# Editing a minibinder around a loop aspartate

One aspartate sits at the centre of this site on a bacterial DUF2442 domain-containing protein. It lies in a loop, where it meets the first turn of a helix in a 71-residue minibinder.

Target sequence: MELIPKVVQAVAGQNYSVYVYFHDGTVRLLDASPLVQKGGVFAPLQDADFFRDRLTVLNDTVAWDVDGNRDPCTCIDLDPCQLYEACPIVEDPLREAI

Starting binder: GSLRERVIEYYKERFKEAPKLFIEFKNFILGLSEKEFEEVIEDLIKLYKEGYGAAAAFKEIKKRYKKRFNQ

Predicted structure:
């Protein structure tokens, strides 16, 4: 294991992207636009203000806080194993800003 | 342990901050026939490969199997 990767921080980028910070110190870049286009449980992500403002970490993964109260029961979350495997490692955008 | 037990243990960890949701999920899984369980697991695997997290996946499963969630 195969331990489940833990996300410690999520930062919204441009064009429905997310910088995902994992506990192992890597930063990986998610393109969430395919998920947004699915609709269904992801439909709230189509609102750009929602996408940016509700992005958080819940359940040790990338999540959007649907009710605004950080309720992990109602959030829209992403699978951390899939994020870890599928999203390319990138430079930390916050470190470069220093 | 059985596949059901392994699935339940996985979700216990994923829902550790959401115990009410975990209990709902556990009861749903334990109430499935063997054939129903096979169907749900195939769906869950596909949802995870598409990026759904545990809460998002269970929300989608509840929509797909809503007759079984008799309100």
């Amino acid at each position: 294991m195969e331990l489940i990767p833990k996300v410690v921080q999520a930062v919204a980028g441009q064009n429905y992207s997310v910088y995902v910070y994992f506990h192992d110190g890597t930063v990986r870049l998610l393109d969430a636009s395919p998920l947004v286009q699915k609709g269904g449980v992801f439909a709230p992500l189509q609102d750009a203000d929602f996408f940016r403002d509700r992005l958080t970490v819940l359940n040790d993964t990338v999540a959007w806080d649907v009710d605004g109260n950080r309720d992990p029961c109602t959030c829209i979350d992403l699978d951390p194993c899939q994020l870890y495997e599928a999203c390319p490692i990138v430079e930390d955008p916050l470190r470069e800003a220093i | 342990g059985s596949l059901r037990e392994r699935v339940i243990e996985y979700y216990k960890e994923r829902f550790k901050e959401a115990p009410k949701l975990f209990i709902e999920f556990k009861n749903f899984i334990l109430g499935l026939s063997e054939k129903e369980f096979e169907e749900v697991i195939e769906d869950l695997i596909k949802l995870y490969k598409e990026g759904y997290g545990a809460a998002a996946a269970f929300k989608e499963i509840k929509k797909r199997y809503k007759k079984r969630f008799n309100q």

That aspartate is the target's D77, and it hydrogen bonds to the backbone of binder residues A54, A55 and A56, which open helix 4. Just before them, binder G51 and G53 pair backbone to backbone with target D79 and D77.

All structures here are predicted, and every change in binding is computed rather than measured. Each round starts from the best design so far, and its edits carry forward only if the result ranks higher.

## Round 1: I8L

Binder I8, in helix 1, has no lasting contact with the target. Does leucine make a difference? Predicted binding is unchanged. L8 also stays clear of the target, and I8 remains.

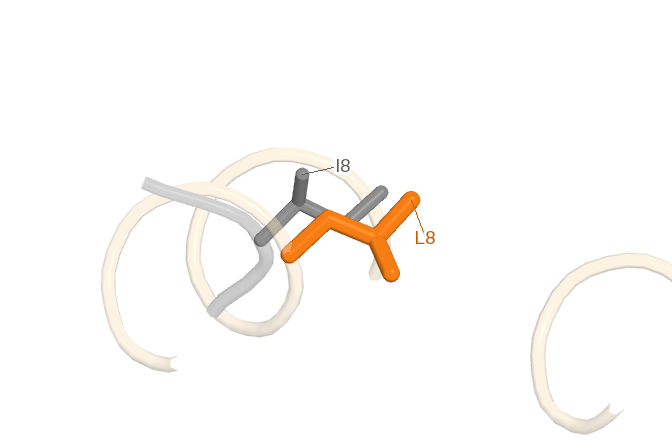
I8L, with no target residue near enough to draw; close-ups show old side chains in gray, new ones in orange and target residues in blue. Each close-up shows one of several predicted models, with close polar atoms joined by dashes; only those that persist from model to model count as bonds in the text.

## Round 2: A56M

What happens when methionine replaces binder A56, whose backbone bonds to target D77? The design ranks lower. M56 keeps that bond and rests against target V41, F42, I76 and D77, but binder Y52 loses its contact with target K38, as does binder K59 with V41. The longer side chain may be displacing its neighbours.

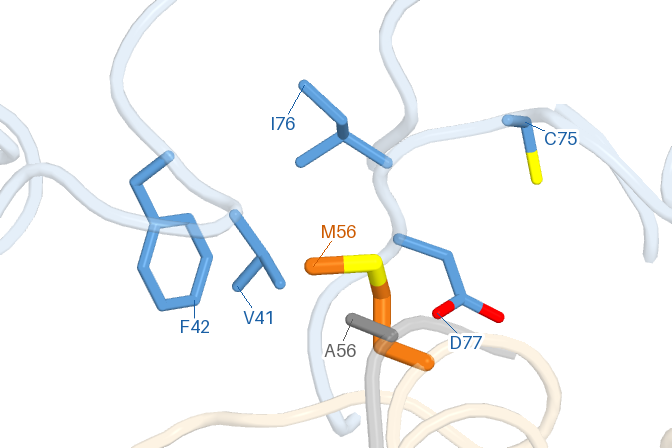
A56M beside target V41, F42, I76 and D77.

## Round 3: Y48F/A55V

Binder Y48, in helix 3, grazes target D79 and Q82, while binder A55 meets D77 through its backbone. What comes of removing the tyrosine's hydroxyl and enlarging the alanine to valine?

Predicted binding is improved, and both edits carry forward. F48 lies against D79, and V55 keeps the backbone bond while packing against target C75 and D77. Binder A18 loses touch with target P72. Closer packing around the aspartates plausibly helps, though neither edit can be credited alone.

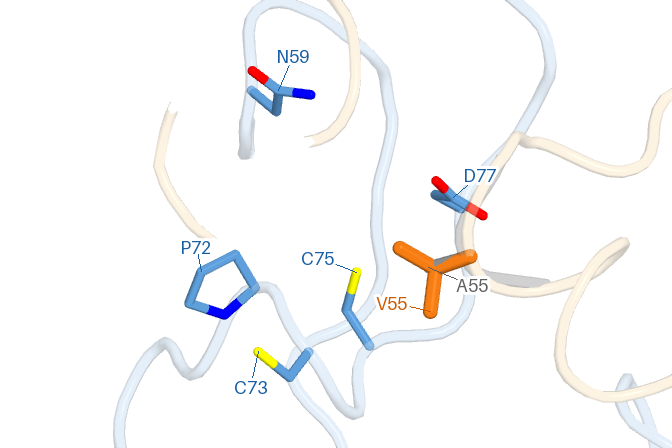
A55V with target N59, P72, C73, C75 and D77.

## Round 4: K16R/G53K

In the binder's loops, K16 forms a salt bridge with target D60, and G53 pairs with D77. How do arginine and lysine fare in their places?

The variant scores far below the best design so far, and no reliable bound arrangement emerges. Arginine preserves the charge at 16, so suspicion falls on adding a side chain at 53, where the backbones meet. The paired edits leave that unproven.

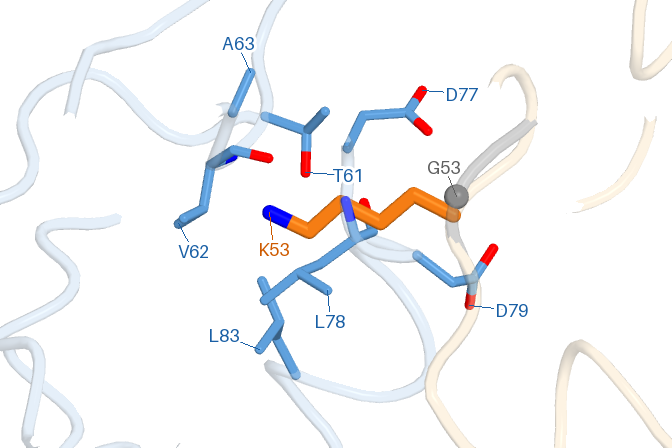
G53K laid onto the earlier design's pose, near target T61, D77, L78 and D79.

## Round 5: L21R

Binder L21, in helix 2, leans on target C73. What does a long, charged arginine do here? The predicted effect is negative. R21 still touches C73 and adds a hydrogen bond to its backbone, which may not repay the cost of confining a bulky, charged group.

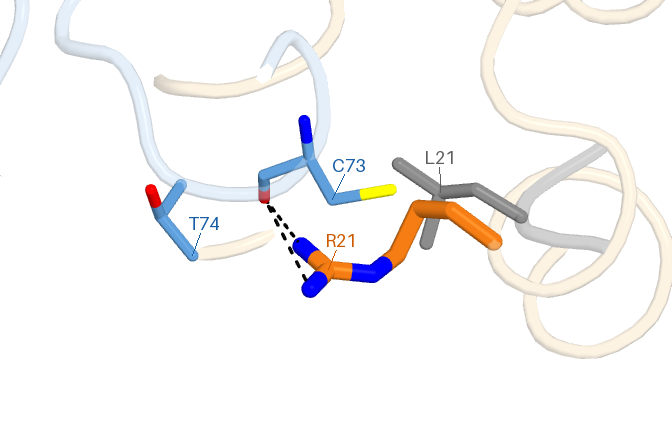
L21R next to target C73 and T74.

## Round 6: L21S

And if a small, polar serine replaces that leucine against C73? The ranking is about level, so L21 stays. S21 only brushes C73, suggesting that the leucine's packing contributes little.

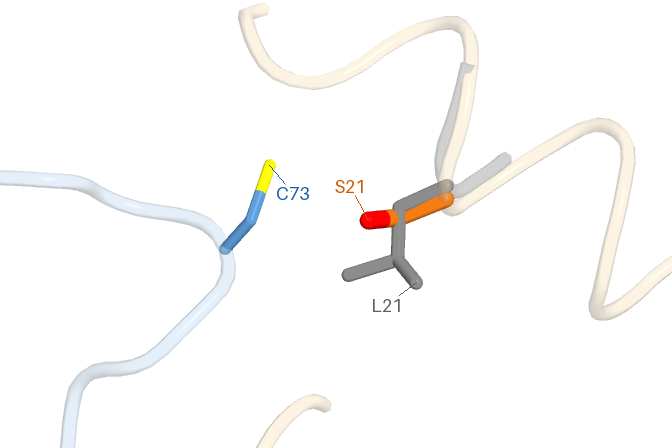
L21S next to target C73.

## Round 7: E50R

Binder E50, in helix 3, makes a salt bridge with target K38. What follows from reversing its charge? Predicted binding is reduced. R50 still contacts K38, but an attractive pair has become two nearby positive charges, the likely cause.

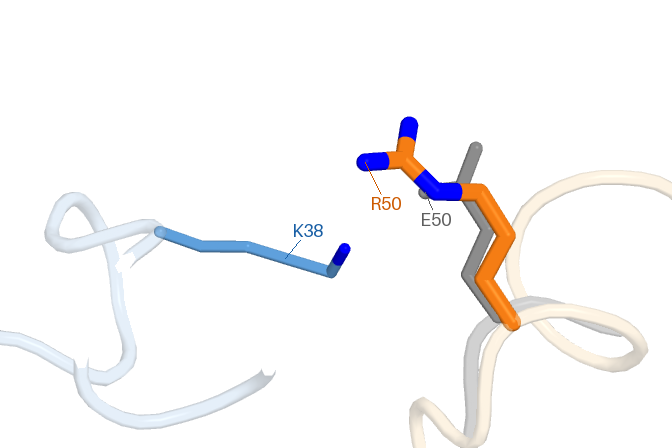
E50R facing target K38.

## Round 8: E9N/L21F

Binder E9, in helix 1, skims target M1, and binder L21 rests on C73. How does the combination of asparagine at 9 and phenylalanine at 21 compare?

It ranks lower. N9 has no persistent target contact, while F21 still meets C73. Alongside the arginine and serine results, this could mean that position 21 tolerates shrinking better than growing, but E9N may share the blame.

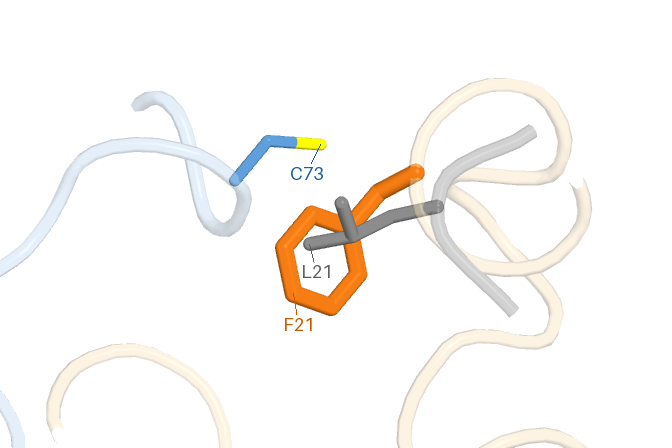
L21F beside target C73.

## Round 9: E9R

Does a positive charge matter where binder E9 skims target M1? The predicted effect is neutral, and E9 is retained. R9 finds no steady partner on the target, as fits a peripheral position.

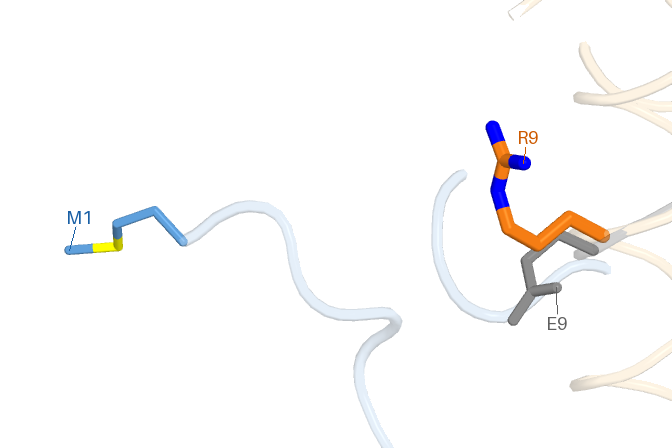
E9R near target M1.

## Round 10: A54R

Binder A54 begins helix 4 with a backbone bond to target D77. What does arginine bring to this acidic neighbourhood?

Predicted binding is sharply reduced. R54 keeps the backbone bond but forms no salt bridge, and binder Y10 loses its hydrogen bond to target D79. Its bulk probably disturbs a closely fitted spot without any charge pairing in return.

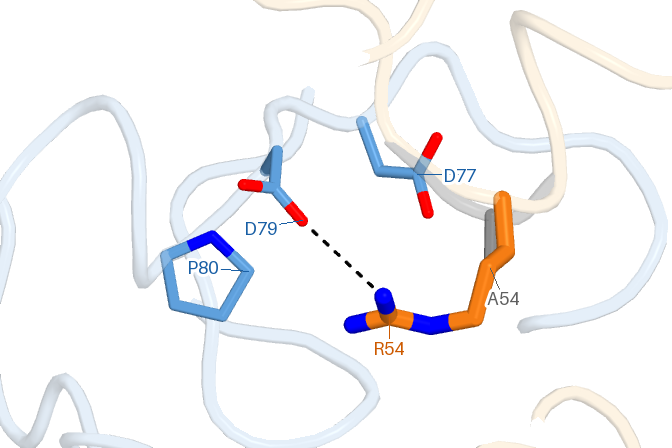
A54R with target D77, D79 and P80.

## Round 11: Y11M

Binder Y11, in helix 1, makes no sustained contact with the target. Does a switch to methionine register?

The design ranks higher, and M11 is adopted. It has no steady target contact either, yet binder E17 now packs against target N59 and P72 and hydrogen bonds to the N59 backbone. Repacking within the binder may have shifted the loop that carries E17.

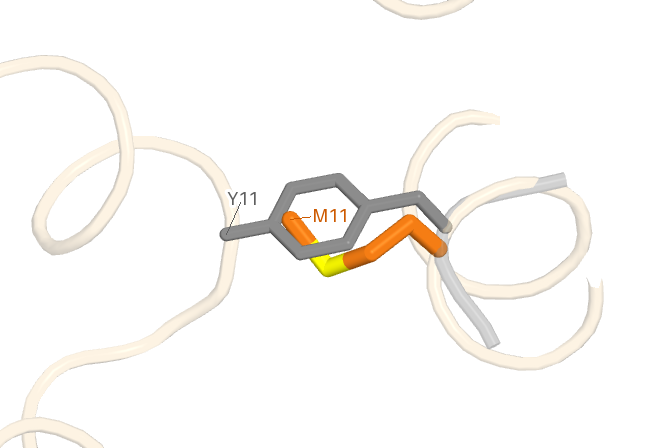
Y11M, with no target residue within drawing distance.

## Round 12: E17L

What if leucine takes over from binder E17, which now touches target N59 and P72?

The predicted effect is negative. L17 loses those contacts, and the interface rearranges. Binder R14 and F15 pick up target D79 and binder V55 reaches target T74, but binder Y10 and E13 leave target I4, and Y10 loses its bond to D79. Glutamate's polar contact may help hold this region in place.

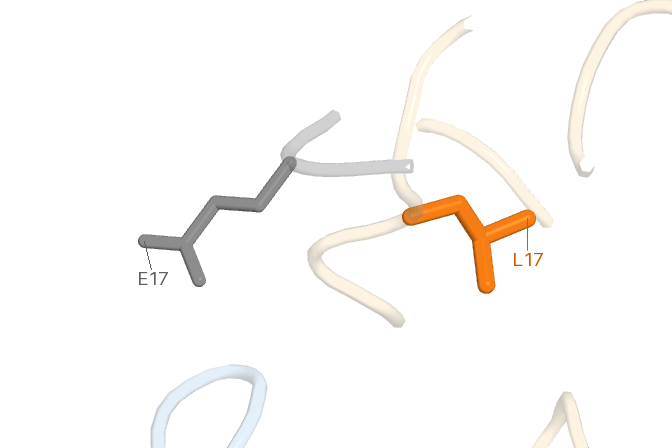
E17L, with the old binder laid onto the new pose and no target residue near enough to draw.

## Round 13: A56N

Binder A56 bonds to target D77 through its backbone. How does asparagine, shorter and more polar than methionine, do there?

It scores below alanine. N56 retains the bond and touches target V41 and I76, while binder V55 comes away from target C75 and binder K59 from V41. Crowding again seems likely.

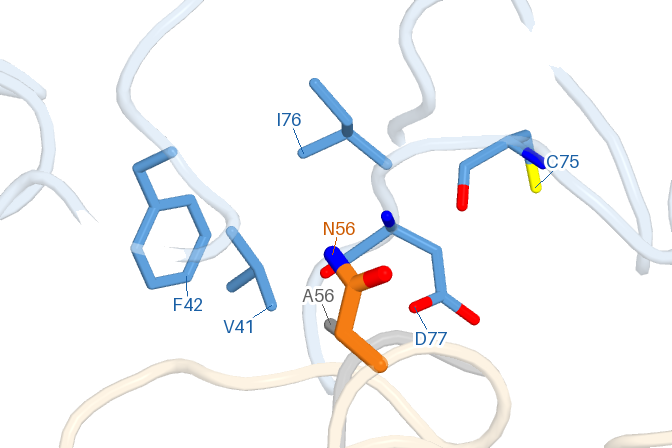
A56N among target V41, F42, C75, I76 and D77.

## Round 14: E60Y

Binder E60, in helix 4, just reaches target V41. Would an aromatic ring change things? Predicted binding is essentially unchanged, so E60 stays. Y60 makes similarly glancing contact, and new contacts between binder K59 and target T74 bring no evident net gain.

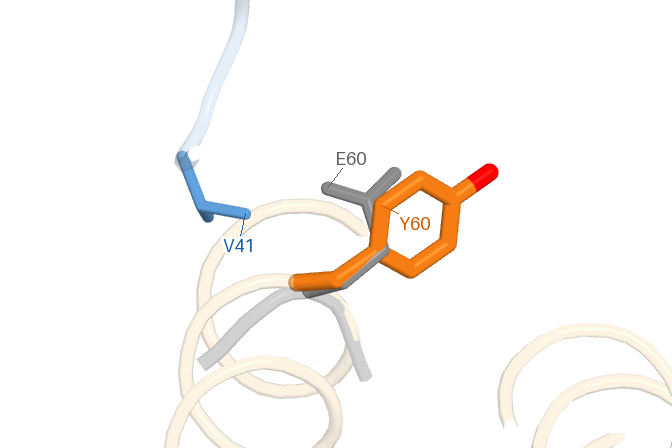
E60Y near target V41.

## Round 15: A56H

What about a histidine ring in place of binder A56, with its backbone bond to D77?

This variant ranks lower. H56 touches target V41 and bonds to the backbone of target C75, but its D77 bond is gone. So are binder E50's salt bridge, G51's backbone pairing and A18's contact with target C73. Methionine, asparagine and histidine differ chemically, which points to size as their shared problem.

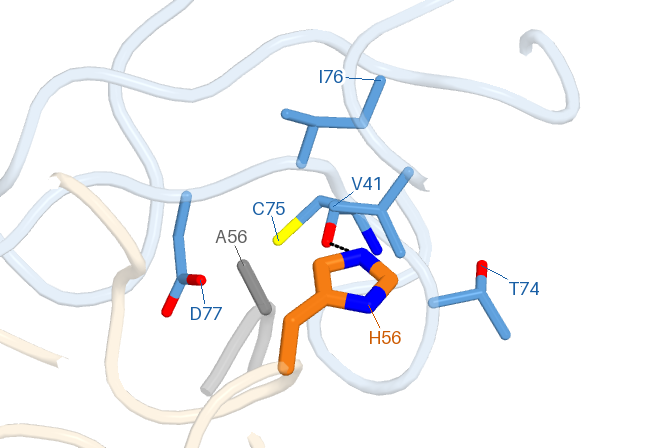
A56H with target V41, T74, C75, I76 and D77.

## Round 16: A57L

Binder A57, next along helix 4, has no regular contact with the target. What does a larger leucine do here?

The predicted effect is positive, and L57 is kept. It does not engage the target itself, but neighbouring A56 now packs against target F42. Leucine may adjust how the helix sits within the binder, though the contacts do not establish this.

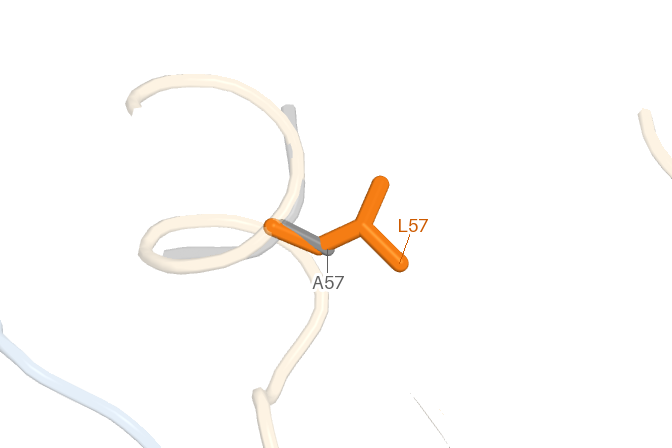
A57L, with no target residue close enough to show.

## The resulting design

The best design overall is Y11M/Y48F/A55V/A57L: GSLRERVIEYMKERFKEAPKLFIEFKNFILGLSEKEFEEVIEDLIKLFKEGYGAVALFKEIKKRYKKRFNQ

It scores far above the starting binder, and its interface is predicted with confidence.

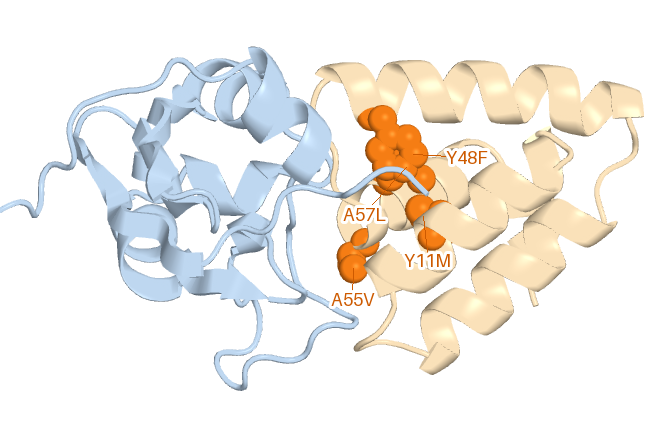
The final complex, with the target in pale blue, the binder in pale orange and side chains that differ from the start as orange spheres.

## What this target wants

The predictions favor a binder whose backbone holds target D77 and D79, using G51, G53 and the first turn of helix 4. Alanine is preferred over the larger residues tried at 54 and 56, and glycine is the cautious choice at 53. Valine at 55 and phenylalanine at 48, tested together, add nonpolar packing around this core.

Farther out, the favored design has an acidic residue at 50 facing target K38, glutamate at 17 beside target N59 and P72, and tyrosine at 10 bonded to D79. Binder Y52 covers target V41 and F42, binder K59 reaches target T74, and binder K16 pairs with target D60, although none of these is edited alone. Methionine at 11 and leucine at 57 appear to help indirectly.

The predictions argue against bulk at 54 or 56, arginine at 21 or 50, and leucine at 17. Here, a side chain that adds contacts of its own can still lower predicted binding when its neighbours lose theirs.